Client: The target is a WGR domain-containing protein from a Caldilineaceae bacterium, possibly just one domain: MNSYHFINHSDGHRAGRTYSVWMQPNLFGKWVVVRVHGGRSRAAVMIVTVVENREAGERLIRQICRMRALHGYDAQASHNLST

My starting nanobody is: QVQLVESGGGLVQAGGSLRLSCAASGRTFGILPMGWFRQAQGKEREFVATILWKIGIAYYTNSVKGRFTISRDDATNTVYLQMNSLKPEDTAIYYCAANAEVVRVRLDDATGYNYWGQGTQVTVSS

Modelled complex:
């Protein structure tokens, strides 16, 4: 399972912002997609979304990665997470 | 559902070091951020450091950057706070905190953490 980390390199007001996204189980064993965004002088904000199953979470992460690329984010690295 | 137990507090002279530990038990597979807040006498509880458990990325308040390091050990479900170059203003009760259920949070805000330890006193003498 991968985590995805992005930095925005645009020259707009989003320059230098960071974004991380991954999946993990919650306390009840349901899959969640976790998003953390922050950077520069902003406090990091975490948002957690429950998904129906592992495949739905993977689809959502792919959509998020596409949207980040369209909005000037470049991937820094991805990591294989233990499940 | 998650229990947190701190250890490692004590009295130390300025310039010294301490290592705090926080062991998590219960349904630990659901922990999201886990970290440390502190409360000095007469002050509000303030953010120190937190780590995103699953991915290992850490966040620190500015006054401790370069001096404190947060780390995790997945095998023992334990978070550590290595505190170096301690100053009298670091004197406080240090609380371990974790989020496992709150879905929209600032990582530096205590209201985003729903599990707390009992606290361990750190006293830095000059």
């Amino acid at each position: 399972m991968n985590s995805y980390h992005f930095i925005n390199h645009s020259d707009g007001h989003r320059a230098g912002r960071t974004y991380s996204v991954w999946m993990q189980p919650n306390l009840f064993g349901k899959w969640v997609v976790v998003r953390v965004h922050g950077g520069r002088s902003r406090a990091a904000v975490m948002i957690v979304t429950v998904v129906e199953n592992r495949e739905a979470g993977e689809r959502l992460i792919r959509q998020i990665c596409r949207m980040r690329a369209l909005h000037g984010y470049d991937a820094q690295a991805s990591h294989n997470l233990s499940t | 559902q998650v229990q947190l137990v701190e250890s490692g507090g004590g009295l130390v002279q300025a310039g010294g070091s301490l290592r705090l530990s926080c062991a998590a038990s219960g349904r630990t597979f659901g922990i999201l951020p886990m970290g440390w807040f502190r409360q000095a006498q007469g002050k509000e509880r303030e953010f120190v450091a937190t780590i995103l458990w699953k991915i290992g990325i850490a966040y620190y308040t500015n006054s401790v950057k370069g001096r404190f390091t947060i780390s995790r050990d997945d095998a023992t479900n334990t978070v550590y706070l290595q505190m170096n170059s301690l100053k009298p203003e670091d004197t406080a009760i240090y609380y371990c905190a974790a989020n496992a259920e709150v879905v929209r949070v600032r990582l530096d805000d205590a209201t985003g953490y729903n599990y707390w330890g009992q606290g361990t006193q750190v006293t830095v003498s000059s």

How does it sit?

Consultant: Every structure and outcome here is a prediction, with no measured affinity behind it. Numbering runs sequentially along each chain, not by an antibody scheme.

CDR3 pairs with a target strand: binder Val103, Val105 and Leu107 make backbone hydrogen bonds with target Val48, Met46 and Ala44. CDR1 covers target Gln24 to Leu27 and reaches Met46, while CDR2 gathers around target Trp22. Each variant is compared with the template, the best design so far.

Client: What about G30D, L32E and Y59D? Gly30 grazes target Gln24 to Leu27, Leu32 rests on target Gln24, Val34 and Met46, and Tyr59 on target Ala44.

Consultant: The calculation strongly disfavors this variant, and no reliable pose emerges. Burying acids against largely nonpolar surface is probably costly.

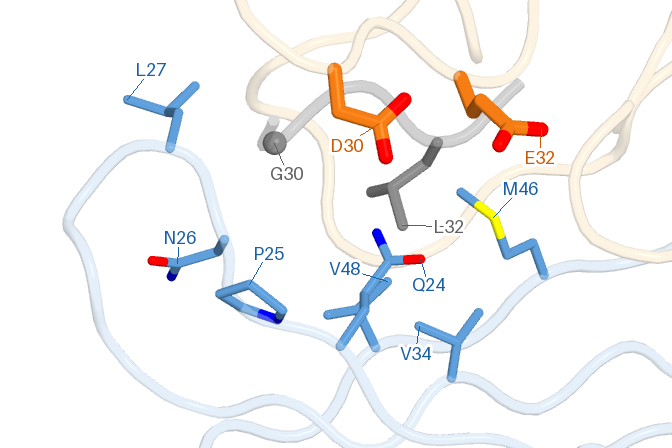
L32E and G30D near target Gln24, Leu27, Val34 and Met46, with old side chains gray, new ones orange and target residues blue. Throughout, dashed lines are the polar contacts of just the one model drawn; the text follows the consensus of the predictions, so the two can differ.

Client: And K54R with V103T? Lys54 touches target Trp22 and Gln24 and hydrogen-bonds to the target's Ser82 backbone; Val103 lies against target Val48.

Consultant: The calculation has no preference. Arg54 keeps the packing without the Ser82 bond, while Thr103 keeps only its backbone bond. The lost contacts seem dispensable.

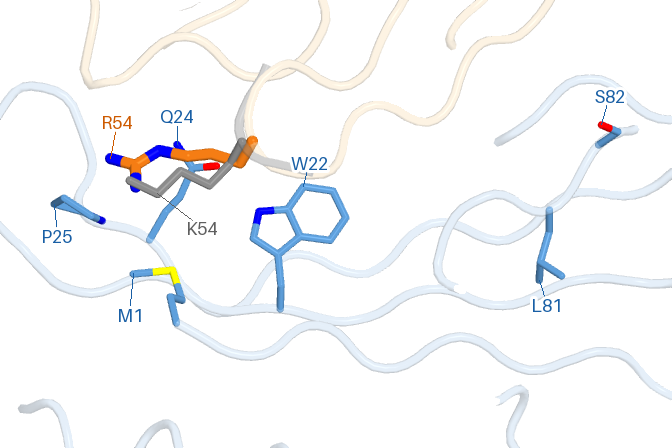
K54R beside target Trp22, Gln24 and Ser82.

Client: How about L52V, Y59N and E101P? The original residues meet target Trp22 and Val36, Ala44, and Leu27, respectively.

Consultant: They are heavily disfavored, with no dependable pose. Smaller side chains may leave gaps, or proline may distort CDR3.

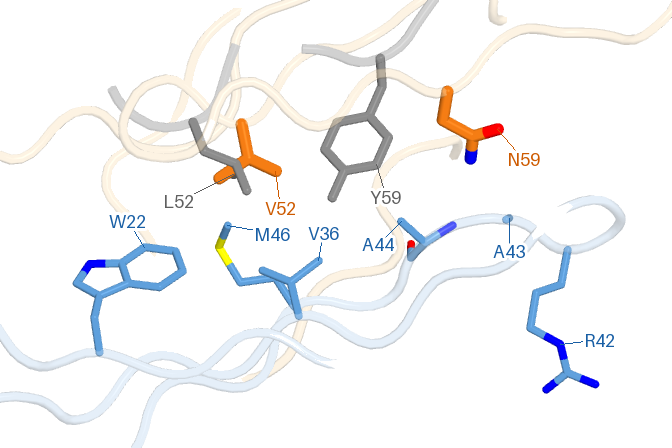
L52V and Y59N near target Trp22, Val36 and Ala44.

Client: Consider I31Y, L52I and K54P. Ile31's backbone bonds to target Gln24, while Leu52 and Lys54 both lean on target Trp22.

Consultant: That set is disfavored. Tyr31 spreads across target Gln24 to Leu27, but binder Arg27 loses its hydrogen bond and Phe29 its packing there. Ile52 trades target Val36 for Met46, and Pro54 leaves Trp22. The new contacts apparently fail to compensate.

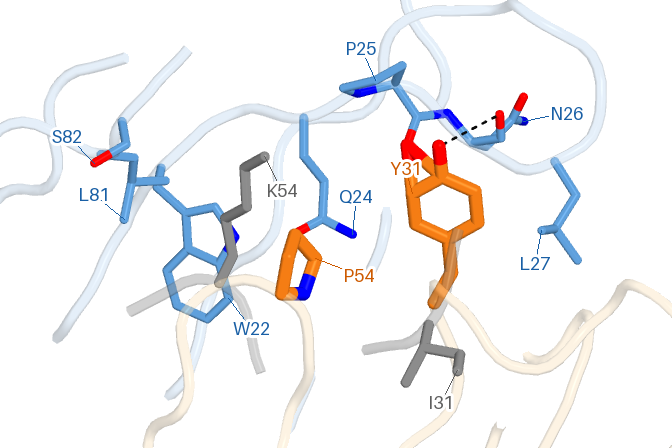
K54P and I31Y near target Trp22 and Gln24 to Leu27.

Client: What of I57F and N99P? Ile57 brushes target His5 and Ser20, and Asn99 brushes target Met46.

Consultant: The pair is strongly disfavored. Phe57 settles on His5, but Pro99 has no lasting contact, and binder Ala100 and Glu101 leave target Leu27. Proline may reshape CDR3's base.

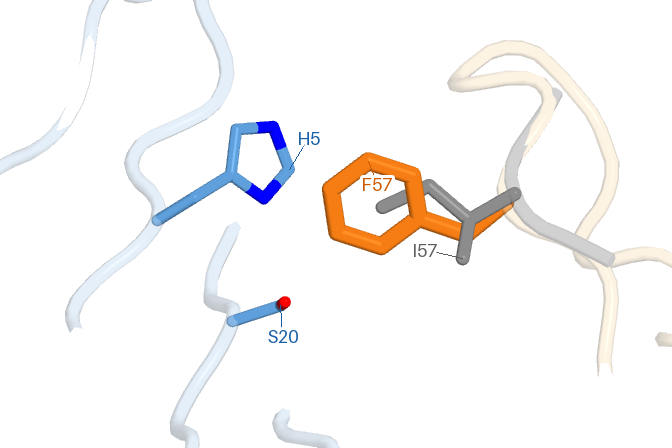
I57F beside target His5 and Ser20.

Client: Suppose L32M and R106S? Leu32 covers target Gln24, Val34 and Met46; Arg106 skims target Ala43 to Val45.

Consultant: They are neither favored nor disfavored. Met32 lies on target Met46 and Val48, and Ser106 remains peripheral. Another nonpolar chain seems adequate at 32.

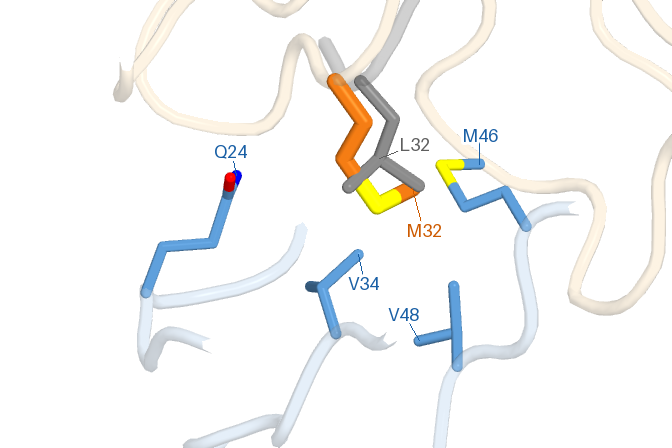
L32M among target Gln24, Val34, Met46 and Val48.

Client: And G30A, V105T and D108N? Gly30 has little contact, Val105 bonds to and rests on target Met46, and Asp108 grazes target Ala43.

Consultant: This variant is favored by the calculation and becomes the template. Ala30 takes over from binder Phe29 against target Asn26 and Leu27. Thr105 retains only the backbone bond, and Asn108 stays marginal. Alanine may steady the loop while adding packing, but no mutation is isolated.

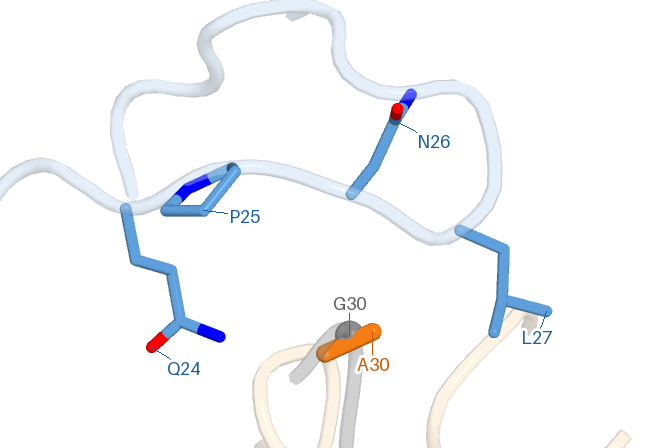
G30A against target Gln24 to Leu27.

Client: What happens with R106G and L107R? Arg106 now rests on target Val45; Leu107 bonds to target Ala44 and contacts Ala44 and Met46.

Consultant: The calculation sharply disfavors them and finds no convincing pose. Glycine could loosen the paired strand, while arginine brings charge to a nonpolar patch.

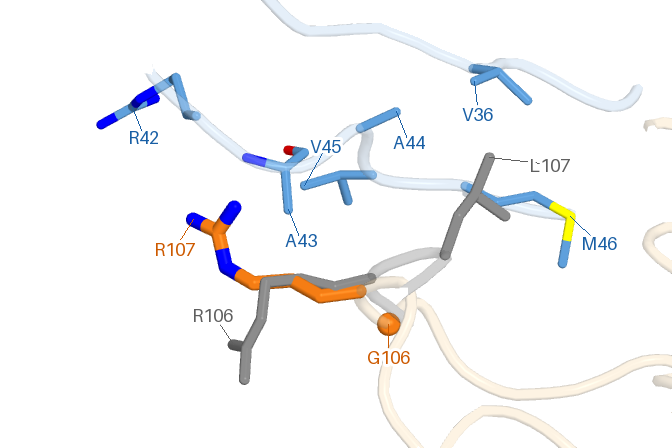
L107R and R106G laid onto the template's pose, near target Ala44, Val45 and Met46.

Client: Take F29S, K54S and L107W. Phe29 touches target Pro25, Lys54 target Trp22 and Gln24, and Leu107 target Ala44 and Met46.

Consultant: These are disfavored. Ser29 makes scant contact, though Ser54 hydrogen-bonds to Gln24. Trp107 adds a bond to the target's His37 backbone but leaves Met46, and binder Tyr59 shifts off Ala44. The bulky ring may disturb that corner.

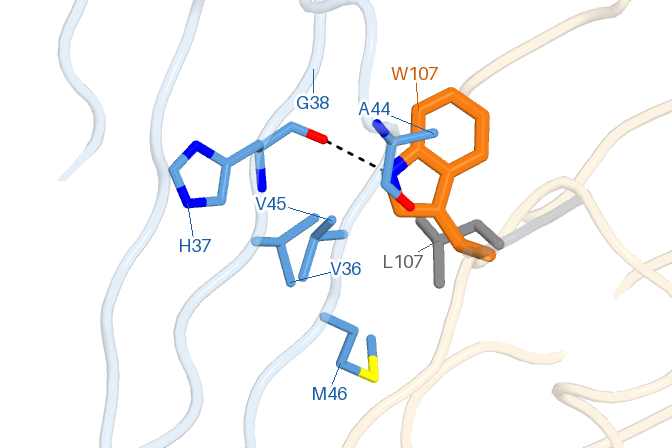
L107W near target His37, Ala44 and Met46.

Client: How do A30M and Y115M fare? Ala30 sits against target Asn26 and Leu27, and Tyr115 just reaches Leu27.

Consultant: They are disfavored by the calculation. Met30 keeps both partners, Met115 has no steady contact, and binder Ile31 loses its bond to target Gln24. Methionine may crowd CDR1, or Tyr115 may support CDR3.

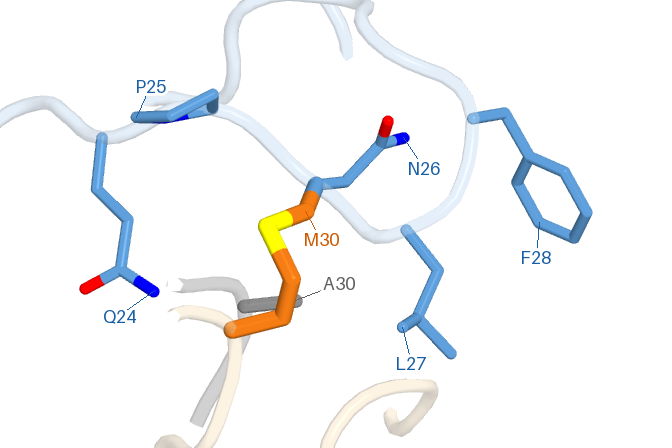
A30M near target Gln24, Asn26 and Leu27.

Client: What about K54R with N99I? Lys54 lies on target Trp22 and Gln24, and Asn99 hardly reaches target Met46.

Consultant: The calculation favors the pair, so both enter the template. Arg54 keeps lysine's partners, while Ile99 packs against Met46. Since K54R earlier appears in a neutral variant, the added nonpolar contact is the likelier cause, though that is unproven.

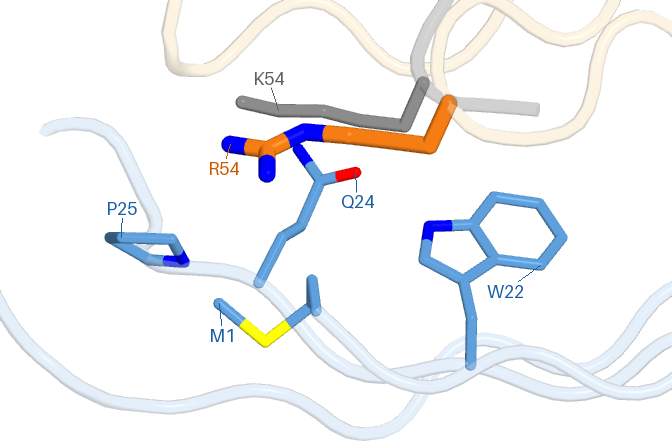
K54R beside target Trp22 and Gln24.

Client: And A100V, A110P and T111N? Only Ala100 has a steady partner, target Leu27.

Consultant: The calculation is indifferent. Val100 stays on Leu27, the others remain clear, and binder Ile99 slips off target Met46. That loss cautions against crediting one contact too much.

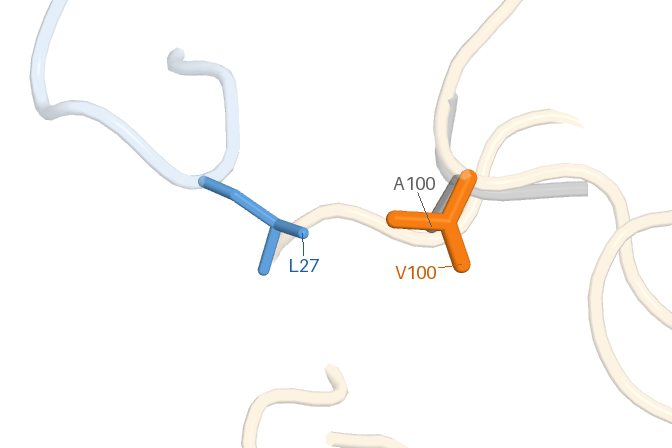
A100V beside target Leu27.

Client: What if A100V comes with M34V and A58G? Binder Met34 and Ala58 have no lasting target contact.

Consultant: Again it is neither favored nor disfavored. Val34 and Gly58 stay off the target, and Val100 touches the same leucine as alanine, so its extra bulk seems to add little.

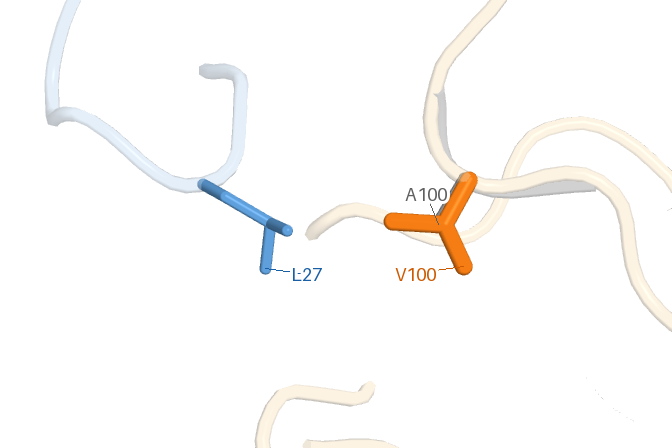
A100V against target Leu27.

Client: Consider F29L and L107G. Phe29 meets target Pro25, and Leu107 covers target Ala44 and Met46.

Consultant: This variant is heavily disfavored and lacks a trustworthy pose. Glycine removes the packing and frees the backbone at 107, making it the likelier cause.

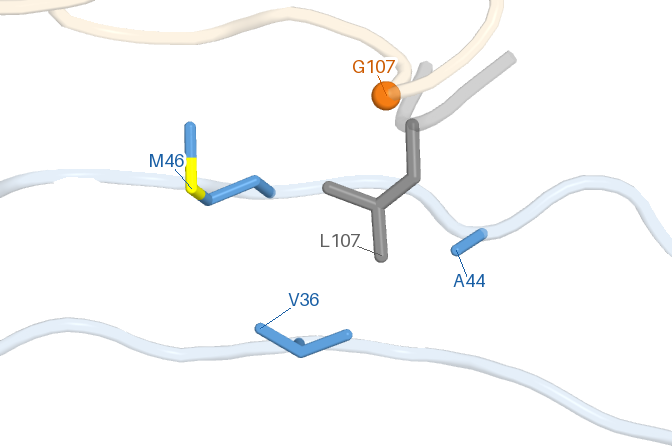
L107G near target Val36, Ala44 and Met46.

Client: How about P33F, L52Y and Y59S? The present residues touch target Met46, Trp22 and Val36, and Ala44, respectively.

Consultant: The calculation disfavors them. Phe33 adds Trp22 and Val36, which Tyr52 also occupies, while Ser59 loses contact and binder Leu32 leaves target Val34. The rings may crowd each other, or Tyr59 may be missed.

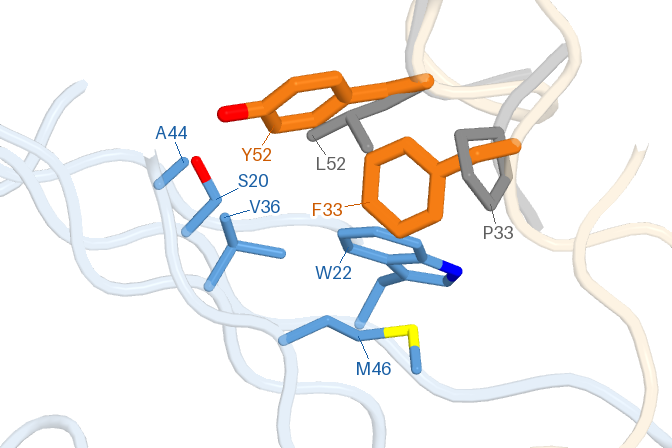
L52Y and P33F near target Trp22, Val36 and Met46.

Client: What of F29G, L32I and R54A? Phe29 rests on target Pro25, Leu32 on target Gln24, Val34 and Met46, and Arg54 on target Trp22 and Gln24.

Consultant: They come out level with the template. Gly29 makes little contact, Ile32 holds Val34 and Met46, and Ala54 keeps Trp22. Large side chains appear optional at 29 and 54.

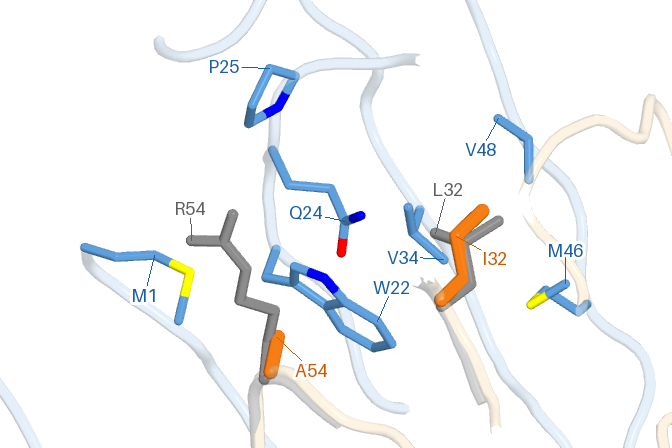
L32I and R54A near target Trp22, Gln24, Val34 and Met46.

Client: And I55F, I99L and E101D? Ile55 touches target Trp22, Ile99 target Met46, and Glu101 target Leu27 and Phe28.

Consultant: The combination is disfavored. Phe55 extends to target Ser3, Tyr4 and Ser20, but Leu99 and Asp101 only graze their former partners. Altered branching and shorter reach plausibly loosen CDR3's fit.

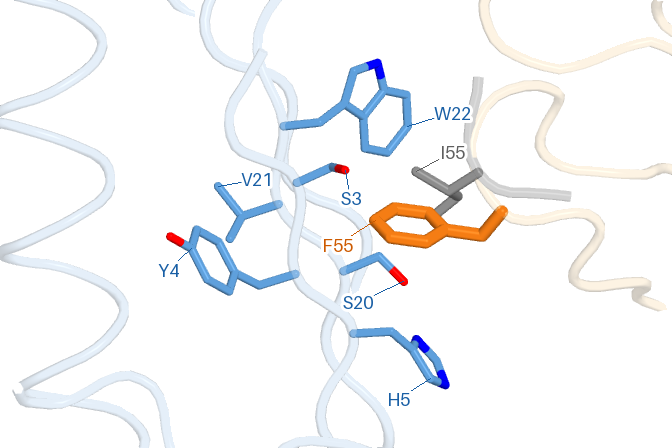
I55F near target Ser3, Tyr4, Ser20 and Trp22.

Client: Which design is best overall?

Consultant: The one carrying G30A, K54R, N99I, V105T and D108N. It is favored over the start, with moderate confidence in its predicted interface: QVQLVESGGGLVQAGGSLRLSCAASGRTFAILPMGWFRQAQGKEREFVATILWRIGIAYYTNSVKGRFTISRDDATNTVYLQMNSLKPEDTAIYYCAAIAEVVRTRLNDATGYNYWGQGTQVTVSS

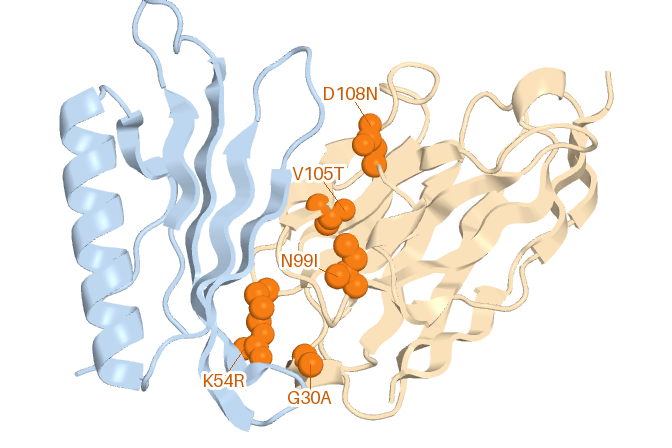
The final complex, with the target pale blue, the binder pale orange and changed side chains as orange spheres.

Client: What does this target want from a binder?

Consultant: The predictions favor backbone pairing from binder positions 103, 105 and 107 to target Val48, Met46 and Ala44, with nonpolar cover around Met46: an aliphatic chain at 32, isoleucine at 99 and leucine at 107. They also favor small Ala30 by target Asn26 and Leu27, Glu101 reaching target Leu27 and Phe28, Leu52 on target Trp22 and Val36, and Tyr59 on target Ala44. Every variant replacing binder residue 52, 59, 101 or 107 is disfavored, whereas 29, 54 and 100 allow some latitude.

Because mutations come in groups, these preferences are inferences. They argue against charge on the nonpolar patches, proline at 99 or 101, glycine in the paired strand, and large rings that add contacts while displacing existing ones.